# Nanobody variants against the cellulose/chitin binding protein BQ2027_MB2009

The target was BQ2027_MB2009, a cellulose/chitin binding protein from Mycobacterium bovis. The site covered several β-strands and their neighboring loops, with exposed tryptophans and arginines among smaller residues. The structures and outcomes below were all computed, with no measured affinities behind them.

Target sequence: ATARATLSVTSTWQTGFIARFTITNSSTAPLTDWKLEFDLPAGESVLHTWNSTVARSGTHYVLSPANWNRIIAPGGSATGGLRGGLTGSYSPPSSCLLNGQYPCT

Starting nanobody: EVQLVESGGGLVQPGGSLTLSCAASGSTSGIDFMAWYRQAPGKKRELVAGISRKGDTDYMDSVKGRFTISRDNAKNSVYLQMNSLRAEDTAVYYCAAITTGRGTFVEYWGQGTLVTVSS

Numbering is sequential along each chain and follows no antibody scheme. Each variant was made from, and ranked against, the current lead, meaning the best design up to that point.

## CDR3 and the target's strands

F105Y, in the nanobody's CDR3, was favored by the calculation and became the current lead. Phe105 had rested against target Arg20, Trp50, Gly80 and Gly81, and the tyrosine kept those neighbors while also reaching Thr79. Glycines leave a strand's backbone exposed, which probably made this a good seat for a flat ring.

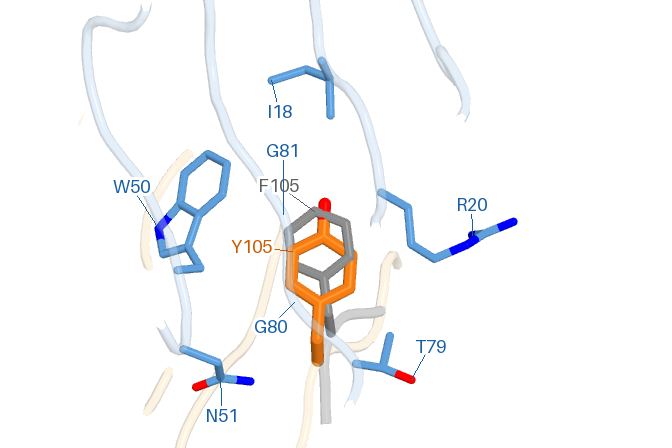
F105Y, with the old side chain in gray, the new one in orange, and target residues including Arg20, Trp50 and Thr79 in blue. These views use one predicted model apiece and draw its polar contacts as dashes; only those that persist from model to model count as bonds in the text.

E107W, further along CDR3, was predicted to bind far more weakly and was dropped. Glu107 had lain against target Thr10 and hydrogen-bonded to it. With tryptophan there, the nanobody could not be placed reliably, leaving no trustworthy contacts to explain the loss.

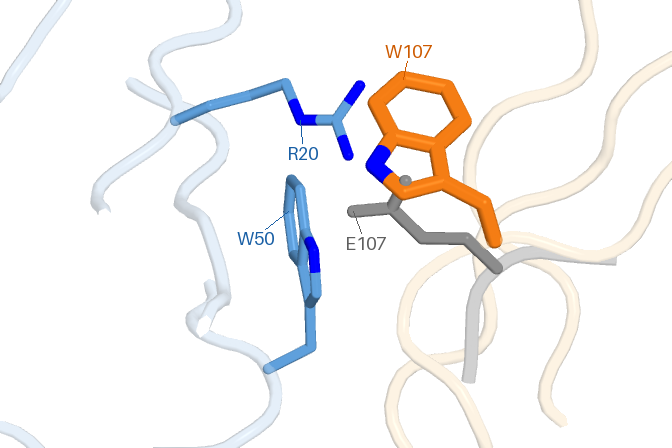
E107W near target Arg20 and Trp50, with the old binder superimposed on the new pose.

## CDR1 around target Trp50

The calculation strongly disfavored F33L in CDR1, so Phe33 stayed. Its ring had touched target Trp13, Ile18, Trp50 and Arg83, whereas the leucine variant had no dependable binding geometry. Leucine is hydrophobic too, so the position seemed to need the size or flat face of an aromatic ring.

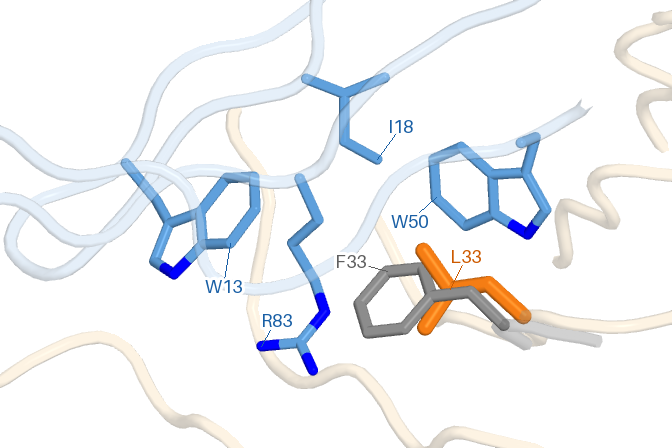
F33L among target Trp13, Ile18, Trp50 and Arg83.

Next door, D32N was predicted to bind more weakly and was not kept. Asn32 still leaned on target Trp50 but lacked the aspartate's hydrogen bond to it, plausibly because an amide is a poorer acceptor than a carboxylate for an indole NH. Contacts shifted elsewhere too: binder Asp61 left target Gln14, while binder Lys44 gained a hydrogen bond to target Thr12.

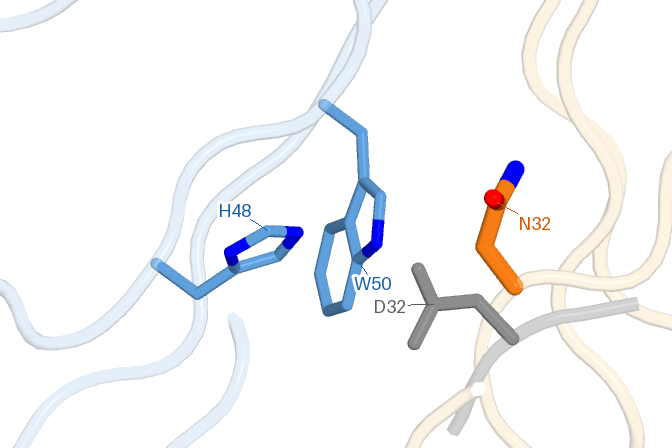
D32N beside target His48 and Trp50.

## The middle of CDR3

G103F made no appreciable difference to predicted binding, and the current lead stood. Gly103 had only grazed target Asn51, Trp68 and Thr79. The new ring settled against Trp68, as did binder Arg102, but this added contact brought no net benefit.

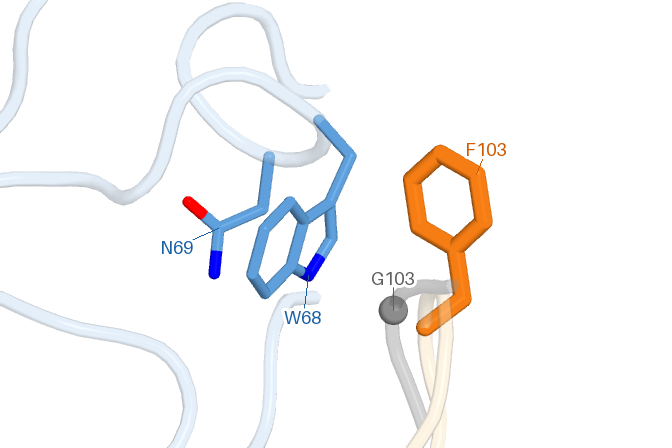
G103F beside target Trp68 and Asn69.

The double mutation G103F/Y105F was predicted to bind more tightly, and both changes were carried forward. Phe103 now lay against target Asn69 and Ala78, with its backbone hydrogen-bonded to that of Thr79. Phe105 retained the tyrosine's contacts, and binder Gly101 gained a backbone hydrogen bond to target Asn51.

This variant differed from the preceding one only by the hydroxyl at position 105. Tyrosine was therefore preferred alongside Gly103, but phenylalanine alongside Phe103. Perhaps removing the hydroxyl let the bulkier loop settle against the target strand.

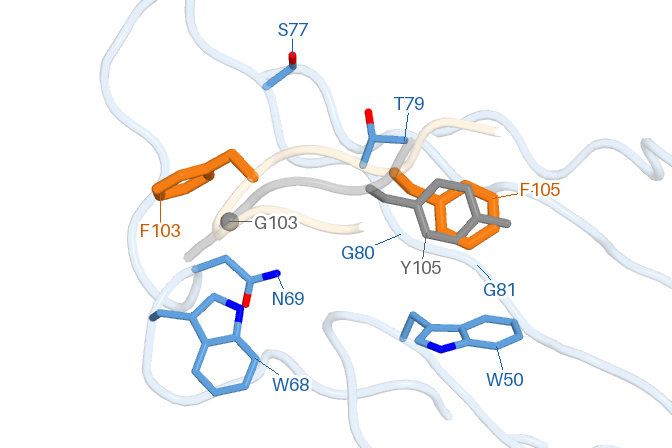
G103F/Y105F with target residues including Trp50, Trp68, Asn69 and Thr79.

With F105S, predicted binding became far weaker, and the mutation was discarded. Phe105 had covered target Arg20, Trp50 and the stretch from Thr79 to Gly81, while the serine variant gave no convincing complex. A small polar side chain presumably could not cover the surface that either aromatic ring had occupied.

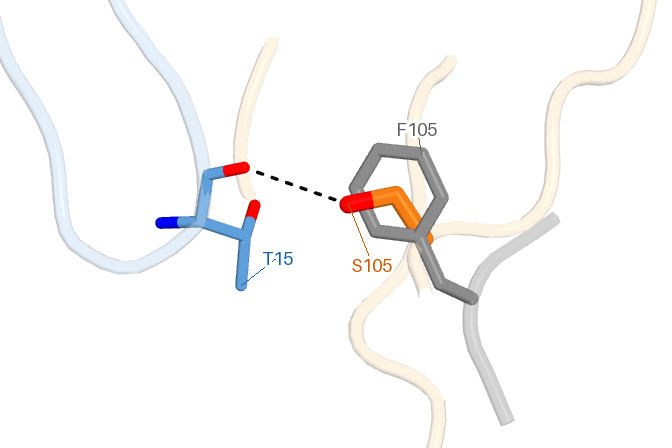
F105S with target Thr15, the old binder overlaid on the new pose.

## CDR1 and CDR2 near target Arg83

F33Y came out about level in the calculation, so the current lead kept Phe33. In this comparison either ring contacted target Trp50 and Arg83, consistent with the aromatic face being what mattered. Binder Phe105 picked up a backbone hydrogen bond to target Arg20, without evident benefit.

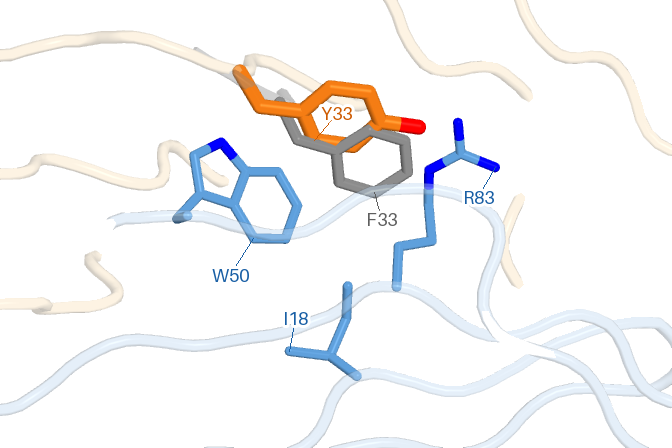
F33Y with target Ile18, Trp50 and Arg83.

In CDR2, D58F was probably disfavored by the calculation and was not adopted. Asp58 had hydrogen-bonded to target Trp13 and Thr15, and the phenylalanine exchanged those bonds for contact with target Arg83. A ring can stack on arginine, but that may not have repaid the loss of the carboxylate's polar interactions.

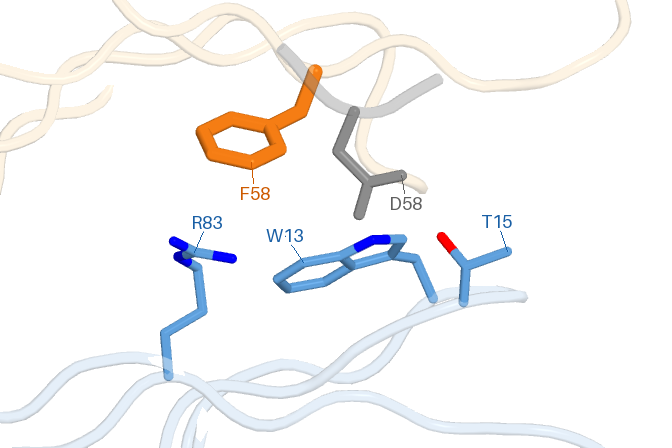
D58F near target Trp13, Thr15 and Arg83.

## CDR3 from target Thr10 to the Trp68 loop

E107W, made this time on the current lead carrying Phe103 and Phe105, was predicted to bind more tightly and was kept. Like the glutamate, Trp107 hydrogen-bonded to target Thr10, and it added packing against Thr10 and Ile18. Binder Asp58 also came to rest against target Trp13.

An indole offers both a hydrogen-bond donor and a broad nonpolar face, which suits such a mixed patch. Yet the same mutation had been strongly disfavored with Gly103 and Tyr105, suggesting that it fitted only once the middle of CDR3 sat differently.

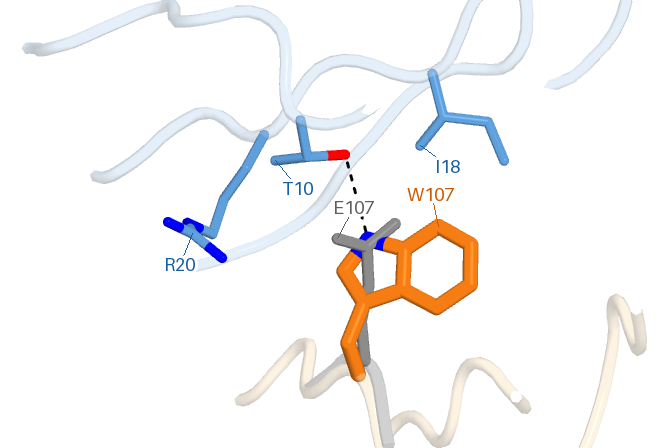
E107W beside target Thr10, Ile18 and Arg20.

R102G left predicted binding essentially unchanged and was not carried forward. Glycine lost the arginine's packing against target Trp68 but preserved the backbone hydrogen bond to it. Binder Asp58 and Asp61 also lost contacts, with target Trp13 and Gln14 respectively. The arginine side chain apparently contributed little.

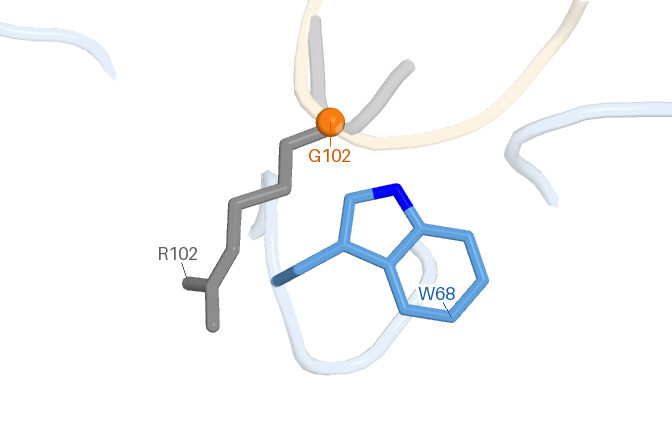
R102G next to target Trp68.

The pair G101F/F103V was disfavored by the calculation and set aside. Gly101 had made a backbone hydrogen bond to target Asn51, whereas Phe101 found no stable partner. Binder Arg102 took over that bond but stopped packing against target Trp68. Val103 kept the contacts with target Asn69, Ala78 and Thr79. Either the lost glycine or the smaller side chain at 103 could have been responsible, since neither mutation was tested alone.

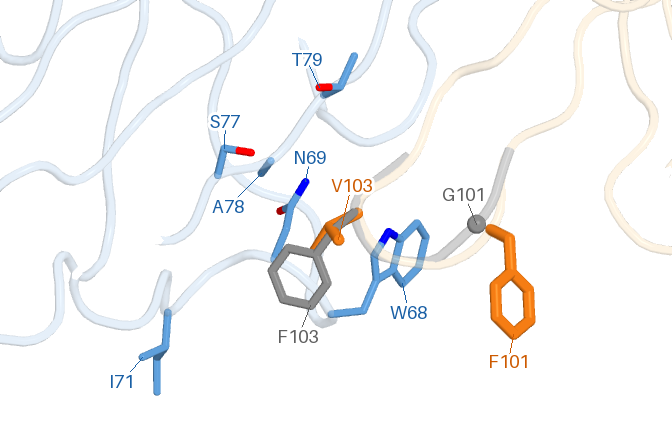
G101F/F103V with target residues including Trp68, Asn69, Ala78 and Thr79.

The reversion F103G was predicted to bind more weakly, so Phe103 remained. Glycine gave up the packing against target Asn69 and Ala78 and the backbone pairing with Thr79, only skimming the surface. Since glycine can make the same backbone bond in principle, the ring probably helped hold this version of the loop where the bond could form.

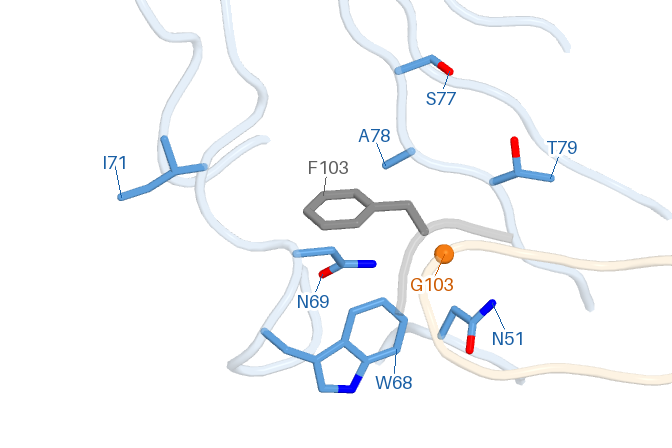
F103G with target residues including Asn51, Trp68, Asn69, Ala78 and Thr79.

V106T/W107L weakened predicted binding and was dropped. Val106 had made no persistent contact, and Thr106 merely brushed target Arg20. Leu107 scarcely reached target Thr10 and Arg20, losing the tryptophan's hydrogen bond to Thr10 and its contact with Ile18. The contacts pointed toward position 107, although the two mutations were not separated.

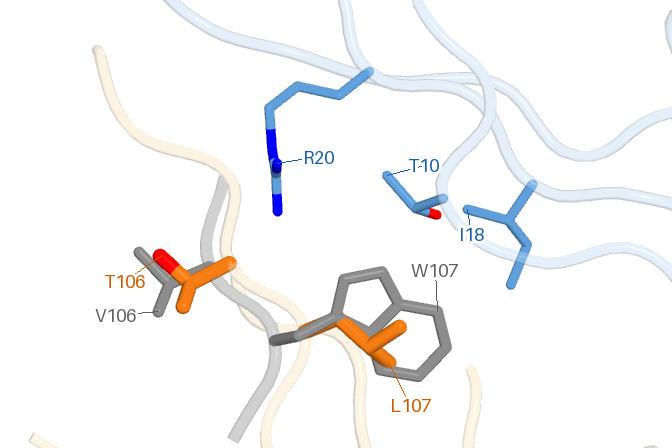
V106T/W107L near target Thr10, Ile18 and Arg20.

The calculation disfavored F103L, leaving the current lead in place. Leucine maintained the contact with target Ala78 and the backbone bond to Thr79, but no longer reached Asn69. Binder Tyr37 and Asp58 also lost packing against target Ser11 and Trp13, respectively. Backbone pairing alone thus seemed insufficient to match the ring.

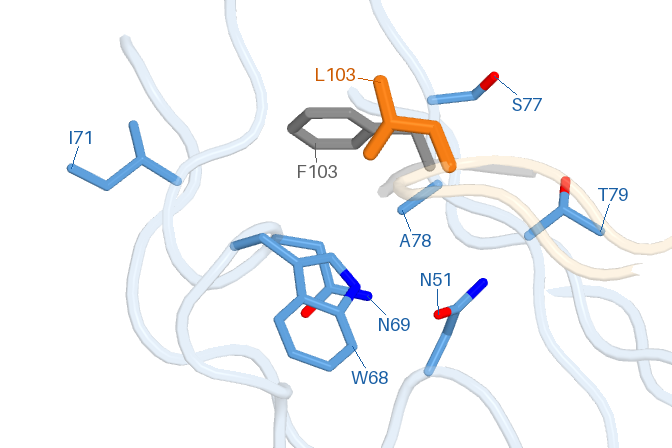
F103L with target residues including Asn69, Ile71, Ala78 and Thr79.

## CDR1 beside target Ile18 and Arg83

F33Y, now made with Trp107 present, was predicted to bind more tightly and became the current lead. Tyr33 touched target Ile18, Trp50 and Arg83, just as Phe33 had. The contact changes lay in CDR2, where binder Asp56 and Asp58 formed salt bridges with target Arg83, and Asp58 released its hydrogen bonds to target Trp13 and Thr15.

The hydroxyl may have helped organize these charged groups, though the contacts did not show how. Nor did they explain why the same mutation had been neutral with Glu107.

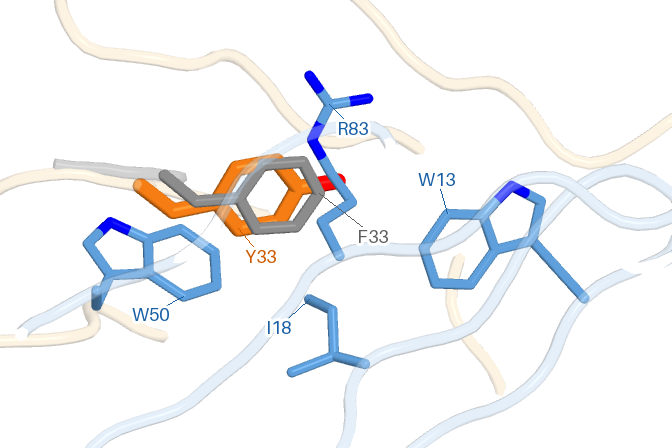
F33Y among target Trp13, Ile18, Trp50 and Arg83.

## The interface as a whole

That last variant was the best overall. It differed from the starting nanobody by F33Y/G103F/E107W and was predicted to bind far more tightly.

Final sequence: EVQLVESGGGLVQPGGSLTLSCAASGSTSGIDYMAWYRQAPGKKRELVAGISRKGDTDYMDSVKGRFTISRDNAKNSVYLQMNSLRAEDTAVYYCAAITTGRFTFVWYWGQGTLVTVSS

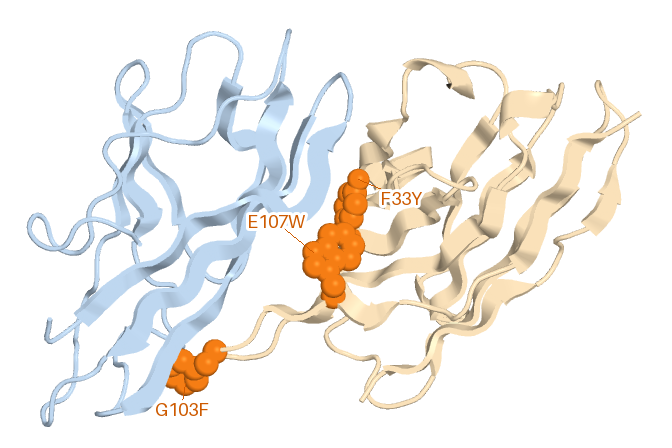
The final complex, with the target in pale blue, the binder in pale orange, and the side chains changed by F33Y/G103F/E107W as orange spheres.

The predictions favored a binder that laid aromatic side chains across this site. Binder position 33 needed a ring against target Ile18, Trp50 and Arg83, with tyrosine preferred in the final setting. Position 105 needed one over target Gly80 and Gly81, preferably phenylalanine when Phe103 was present. Binder Phe103 suited target Asn69 and Ala78 while pairing its backbone with Thr79, and with that loop in place, binder Trp107 suited target Thr10 and Ile18.

Around those rings, the calculation favored aspartate at binder position 32, hydrogen-bonded to target Trp50, and probably at 58, which ended up joining binder Asp56 against target Arg83. Framework residues Tyr37, Leu47 and Asp61 contacted target Ser11, Trp13 and Gln14, respectively, and binder Ile98 and Thr100 lay against target Trp50, but none of these binder positions was varied. The side chain of binder Arg102 appeared dispensable.

The predictions argued against leucine at 33, serine at 105, asparagine at 32 and smaller side chains at 103. They also argued against judging a mutation in a single background, since each of the three final mutations had been neutral or strongly disfavored in another.